Editing a nanobody against a lysozyme inhibitor domain protein

The target is a C-type lysozyme inhibitor domain-containing protein from Comamonadaceae: MKALAAAALALACTAGAVTTAHAALRQVQLVCDAVYMPARTSWNRVVDIGYDDKRVRSVSIDGVPVYTFAIAQTVIMTALDNERIQIDTASQTWTSDFRGQATGQGRCERATP

Our starting binder is a 124-residue nanobody: QVQLQESGGGLVQTGGSLRLSCKASGRISDFAKVAWSRQAPGKQREFVASILIKDGSTYYSGSVKGRFTVSRDNAKETVYLQMNDLKPEDSAVYYCAARLPGDNRGGPPGAAYWGRGTQVTVSS

Predicted starting complex, target first:
Amino acid sequence: MKALAAAALALACTAGAVTTAHAALRQVQLVCDAVYMPARTSWNRVVDIGYDDKRVRSVSIDGVPVYTFAIAQTVIMTALDNERIQIDTASQTWTSDFRGQATGQGRCERATP
Amino acid sequence: QVQLQESGGGLVQTGGSLRLSCKASGRISDFAKVAWSRQAPGKQREFVASILIKDGSTYYSGSVKGRFTVSRDNAKETVYLQMNDLKPEDSAVYYCAARLPGDNRGGPPGAAYWGRGTQVTVSS
Repeated sequence: MKALAAAALALACTAGAVTTAHAALRQVQLVCDAVYMPARTSWNRVVDIGYDDKRVRSVSIDGVPVYTFAIAQTVIMTALDNERIQIDTASQTWTSDFRGQATGQGRCERATP
Repeated sequence: QVQLQESGGGLVQTGGSLRLSCKASGRISDFAKVAWSRQAPGKQREFVASILIKDGSTYYSGSVKGRFTVSRDNAKETVYLQMNDLKPEDSAVYYCAARLPGDNRGGPPGAAYWGRGTQVTVSS
């Protein structure tokens, strides 16, 4: 009777066990089937998004990294090659405007291998 | 400066196969993306398939998924479109297109360079 382990040793182990959760960088790819008006030309647009638990960290359009992008709620807003682009990740939609000469609209799906 | 040339088109019966080639004047490894499009008479040009050069990922329109396969051969500076189980609805002029990283000369839908096309005709 009375084999008591010292709780102080457990507290020292607890102090040494402070772990910082690393933000896991995750990737998602959206494949968008956009129709451009007025020509009515359909085109595949591929969006690669890198993110963690905090925010979006990277965006690429058709394999080209975009270095300036803004996030409003679920919408990624960016530009590439004179095309202004919005991708709504919640509704999975693409909208864009190329120099006022063409507008793209379409739906996106998550890509699977 | 980049030139693309398609080949391998022709006449084939329903259910048949063809392989299209897109040969680049430059190195395929320098592209961000190579894509295939097609245009049938009286219709608008439409996306068929693409390959991202960085990681080799491939993408297909719903009308060709499971029947067509895009691939590349870097040693030959060529991208292929293998077309199986061909249908009369696949008859079109097929174009390849390529985009370089950081190239602003591409218009919508974001391709910078286009080939002149190759005719594919599928008879019933």

The site spans target strands carrying Tyr36, Trp43, Asn44 and Val46, and loops carrying the acidic Asp62 and Asp81. The binder meets it with its framework and its three variable loops, CDR1 to CDR3. Numbering is sequential along each chain, with no antibody scheme.

Every structure and change in binding here is computed, not measured. Each variant is built from and compared with the best design so far, the reference.

Begin with CDR2, where Ser57 has no steady contact with the target. Does p.Ser57Asn raise, lower or preserve predicted binding? It raises it, and the variant becomes the reference. Asparagine makes no steady contact either. Elsewhere, binder Phe47 gains a backbone hydrogen bond to target Ser42, and binder Leu52 settles against target Val46, so the benefit may be indirect.

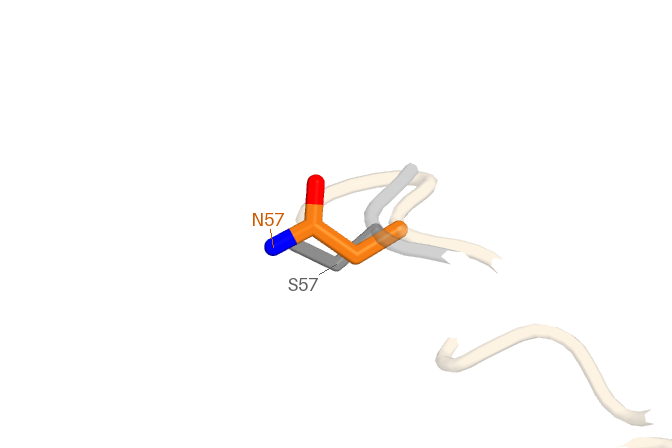
The p.Ser57Asn edit, old side chain gray and new orange, with no target residue (blue in other close-ups) near enough to draw. Dashes in these pictures mark polar contacts in a single prediction; the text follows the consensus of the predictions, so the two can differ.

In CDR3, Asn104 only grazes target Asp81 and Asn82. If we make p.Asn104Ala, does predicted binding suffer? Yes, badly, and the reference stands. The variant cannot be placed confidently on the target. Such faint contacts do not explain so large a loss.

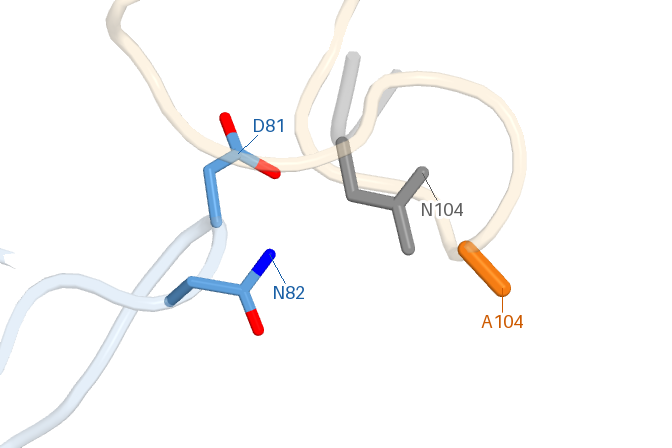
The p.Asn104Ala variant laid onto the reference pose, with target Asp81 and Asn82.

Lys33 in CDR1 hydrogen-bonds to the backbone of target Asn44 and lies against target Asp62, forming a salt bridge. Is p.Lys33Ser an improvement? No, it is a large predicted regression, with no reliable pose. Serine is presumably too short to reach these partners, and it has no charge to offer the aspartate.

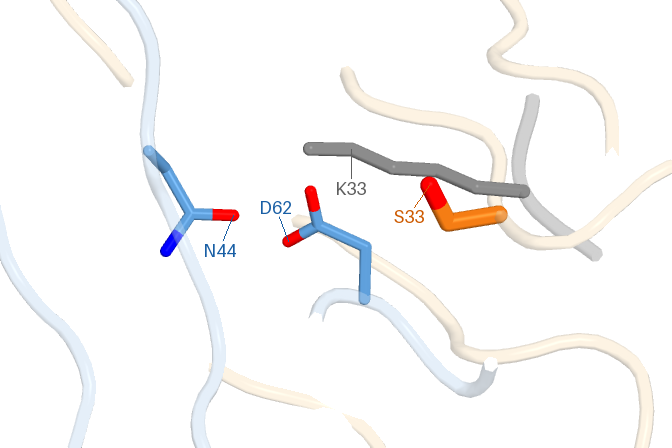
The p.Lys33Ser edit with target Asn44 and Asp62.

Pro109 in CDR3 rests against target Tyr36, Trp43 and Arg45. What does p.Pro109Phe do to predicted binding? It raises it greatly, and we carry the edit forward. Phenylalanine contacts target Tyr36, Thr41 and Trp43, with a backbone hydrogen bond to Trp43. Target Arg45 gains a hydrogen bond with the backbone of binder Pro108 and no longer sits near the like charge of binder Arg99. A broad ring probably suits this aromatic patch better than compact proline.

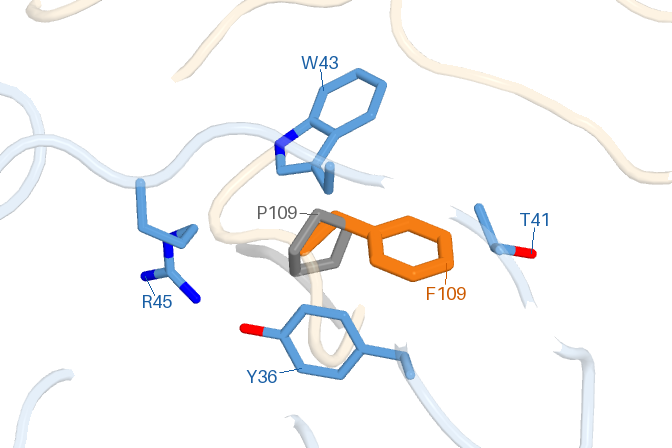
The p.Pro109Phe edit with target Tyr36, Thr41, Trp43 and Arg45.

Gly102 in CDR3 brushes target Val64 and Asp81. Would p.Gly102Asp hurt? No, predicted binding holds about steady, and we keep the reference. The aspartate finds no steady partner, which may be why it is tolerated. Binder Asp55 nears target Asp48, and binder Pro108 loses its hydrogen bond, at no evident net cost.

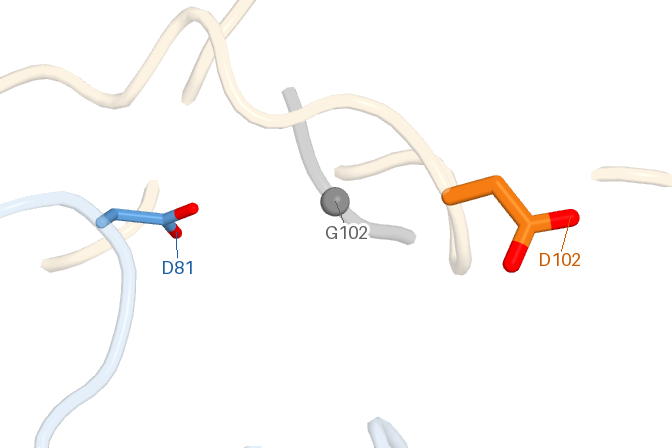
The p.Gly102Asp edit with target Asp81.

Further along CDR3, Gly107 lightly touches target Phe98. Does p.Gly107Asp improve matters? No, predicted binding is far worse. The aspartate has no stable target contact. Perhaps the loop needs glycine's flexibility, or a charge sits poorly near the nonpolar ring.

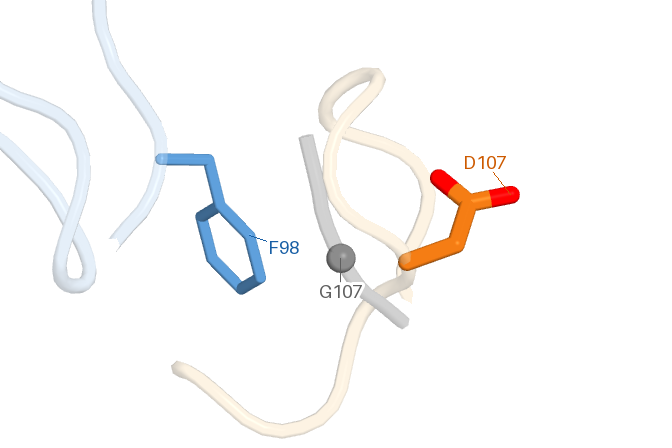
The p.Gly107Asp edit with target Phe98.

Return to binder Phe109, seated on target Tyr36, Thr41 and Trp43. Does p.Phe109Gly raise, lower or preserve predicted binding? It lowers it sharply. Glycine merely skims the patch, the backbone hydrogen bonds from binder positions 108 and 109 disappear, and binder Arg99 again approaches target Arg45. This supports the inference that the ring anchors the loop.

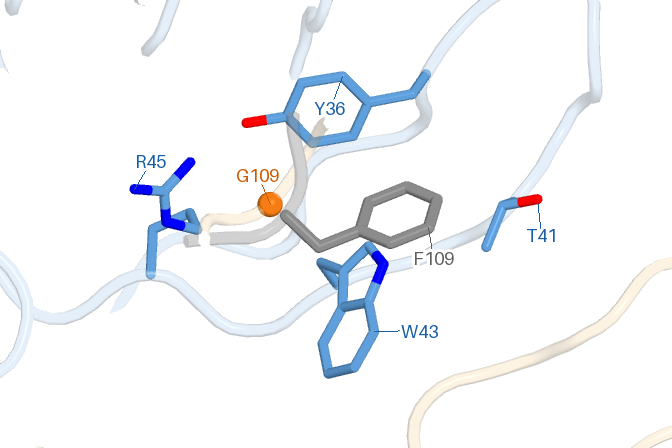
The p.Phe109Gly edit with target Tyr36, Thr41, Trp43 and Arg45.

Ala35 in CDR1 sits against target Trp43. Would binding suffer with p.Ala35Ser? Yes, the predicted loss is large, and no convincing pose emerges. Serine adds only a hydroxyl, but burying a polar group against tryptophan without a partner is probably costly.

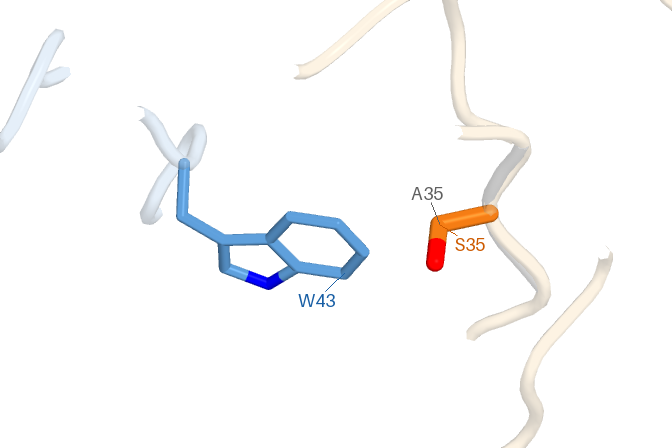
The p.Ala35Ser variant laid onto the reference pose, with target Trp43.

Leu52 in CDR2 leans on target Val46 and Asp62. Is p.Leu52Val a step forward? No, it is a long step back in predicted binding. Valine only just reaches target Val46 and Gly63, and binder Pro108 loses its hydrogen bond. Being nonpolar is apparently not enough without leucine's reach.

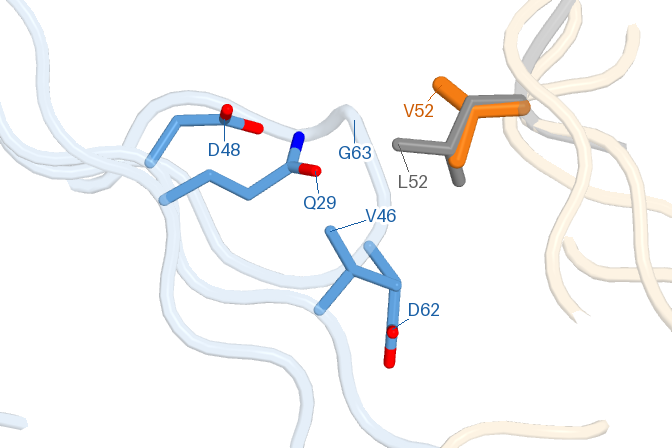
The p.Leu52Val edit with target residues including Val46, Asp62 and Gly63.

Ser50, also in CDR2, hydrogen-bonds to target Asn44. Which way, if any, does p.Ser50Leu move predicted binding? Far down. Leucine meets target Val31 and Val46 in a shifted pose, where binder Phe47 reaches target Val31 and binder Tyr59 bonds to target Asp48. But binder Lys33 loses its bond to target Asn44 and its packing against Asp62, and binder Ala35 leaves target Trp43. The extra bulk seems to trade valuable contacts for poorer ones.

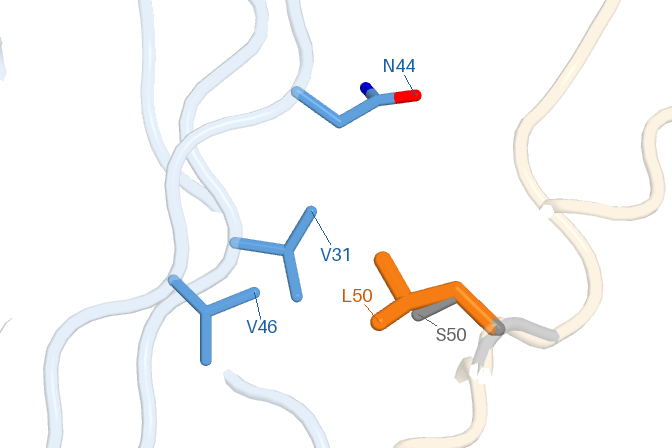
The p.Ser50Leu edit, old binder laid onto the new pose, with target Val31, Asn44 and Val46.

Gly110 in CDR3 makes glancing contact with target Arg45. Would p.Gly110Tyr weaken predicted binding? Yes, severely, leaving no trustworthy pose. The slight contact explains little, though the loop may lack room for a ring.

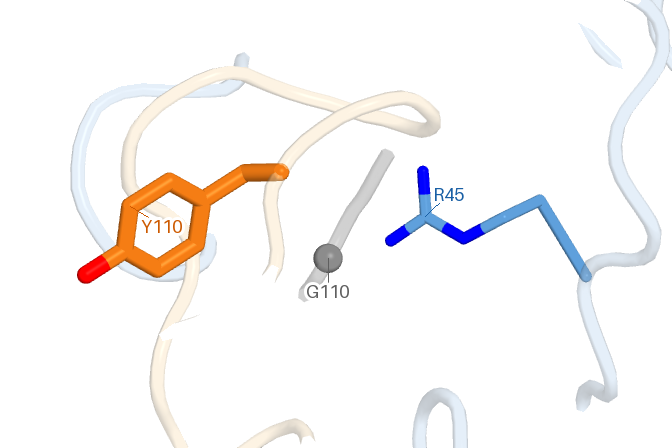
The p.Gly110Tyr variant laid onto the reference pose, with target Arg45.

Tyr59 in CDR2 covers target Gln29, Val31 and Val46 and hydrogen-bonds to Gln29. Does p.Tyr59Gly represent an improvement? No, a major predicted regression, and the binder's placement becomes uncertain. Removing the side chain likely sacrifices both the packing and the bond.

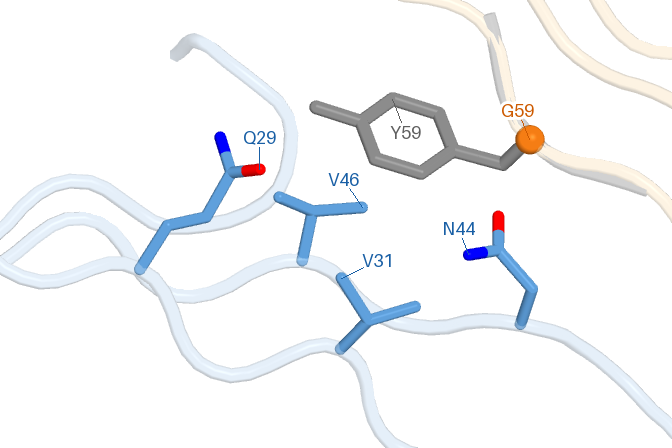
The p.Tyr59Gly variant laid onto the reference pose, with target Gln29, Val31, Asn44 and Val46.

Consider binder Leu52 again, against target Val46 and Asp62. Does p.Leu52Gln raise, lower or preserve predicted binding? It lowers it greatly, with no dependable pose. Glutamine has length but is polar, while valine is nonpolar but short, so the position appears to need both reach and nonpolar character.

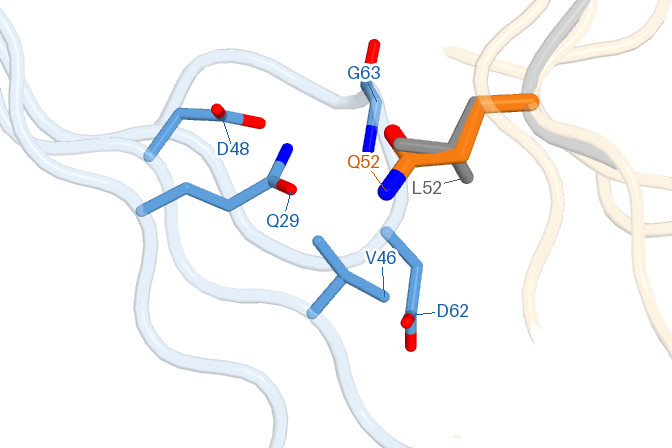
The p.Leu52Gln variant laid onto the reference pose, with target residues including Val46 and Asp62.

Ala111 in CDR3 just reaches target Trp43. If we make p.Ala111Asp, does predicted binding suffer? Yes, heavily. Aspartate holds no steady contact, binder Lys33 and Pro108 lose their hydrogen bonds, and binder Arg99 comes off target Leu80. A charge beside the tryptophan may unsettle the wider interface.

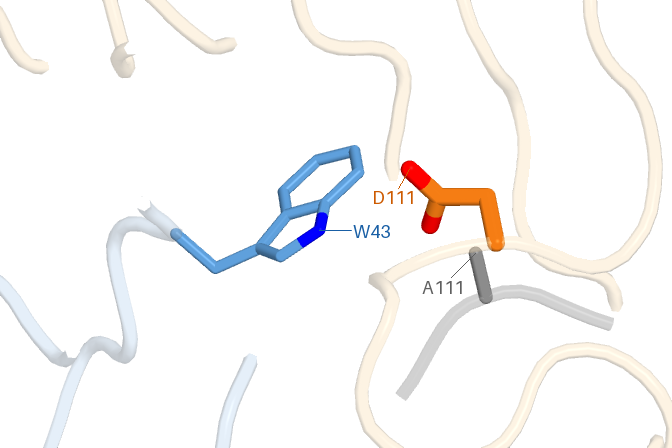
The p.Ala111Asp edit with target Trp43.

Gly106 in CDR3 has no steady partner on the target. Is p.Gly106Ala an improvement? Yes, a predicted improvement, and this variant becomes the reference. The new methyl group rests on target Asp81, although binder Pro108 gives up its contact with target Tyr36 and its bond to Arg45. Added packing, or a stiffer loop, may outweigh those losses.

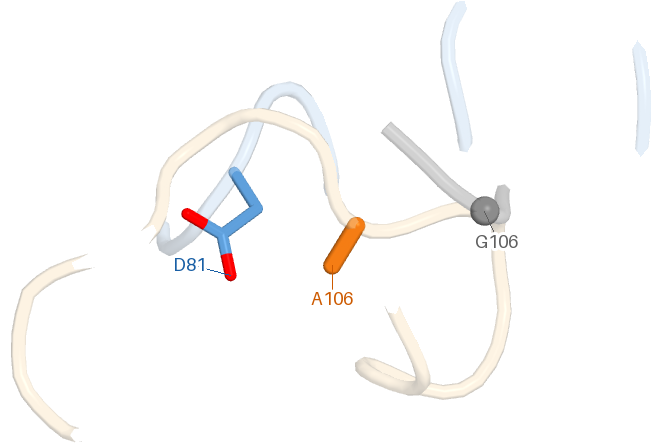
The p.Gly106Ala edit with target Asp81.

Binder Gly107 still grazes target Phe98. What does p.Gly107Glu do to predicted binding? It lowers it. Glutamate also only grazes the ring. Both acids lose here, and we cannot tell whether the charge or the loss of glycine is responsible.

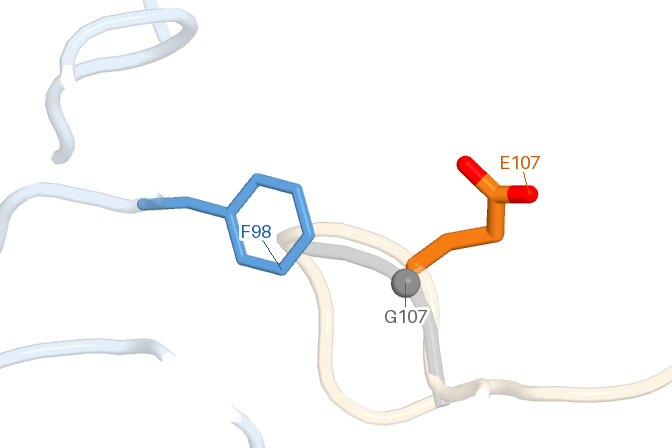
The p.Gly107Glu edit with target Phe98.

Binder Tyr59 still bonds to target Gln29 and covers it, Val31 and Val46. Would p.Tyr59His hurt? No, predicted binding stays about level, and the reference keeps tyrosine. Histidine retains the hydrogen bond and both valine contacts, while binder Ala32 meets target Gly63 and binder Asp55 nears the like-charged target Asp48. Another polar ring can apparently do this job.

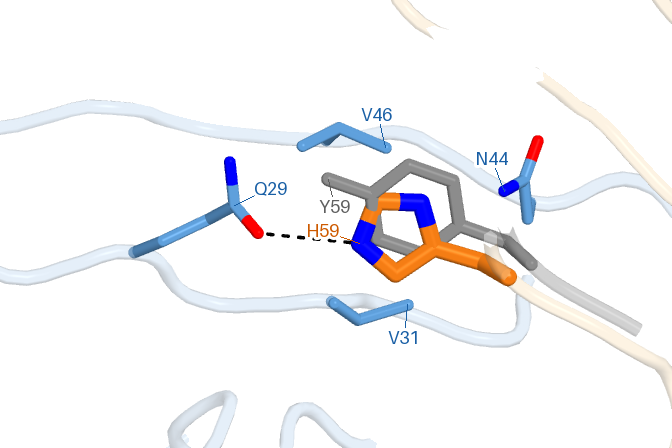
The p.Tyr59His edit with target Gln29, Val31, Asn44 and Val46.

The best design overall, predicted to bind far better than the start and modelled with a confident interface, is p.Ser57Asn+p.Gly106Ala+p.Pro109Phe: QVQLQESGGGLVQTGGSLRLSCKASGRISDFAKVAWSRQAPGKQREFVASILIKDGNTYYSGSVKGRFTVSRDNAKETVYLQMNDLKPEDSAVYYCAARLPGDNRAGPFGAAYWGRGTQVTVSS

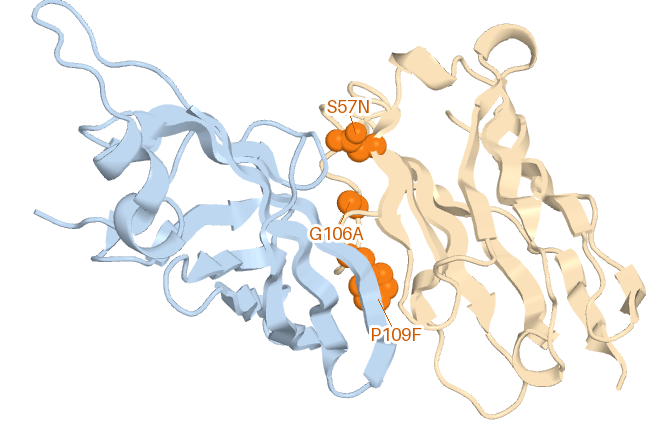
The final complex, target pale blue and binder pale orange, with side chains changed from the start as orange spheres.

So what does this target want? The predictions favor nonpolar cover for its Tyr36 and Trp43 patch, from an aromatic ring at binder position 109 and a small alanine at 35. Around its Val46, they favor leucine at binder position 52 and a hydrogen-bonding ring at 59. Its acidic Asp62 and Asp81 pair with binder Lys33 and Arg99 respectively, though the arginine's importance is untested, and its Asn44 suits the small, polar binder Ser50.

Elsewhere on the binder, the predictions favor Asn57 and Ala106, and keeping Asn104. They disfavor acids at 107 and 111, bulk at 50 and 110, polar replacements at 35 and 52, and cutting back the side chains at 33, 52, 59 and 109 so far that they no longer reach their partners.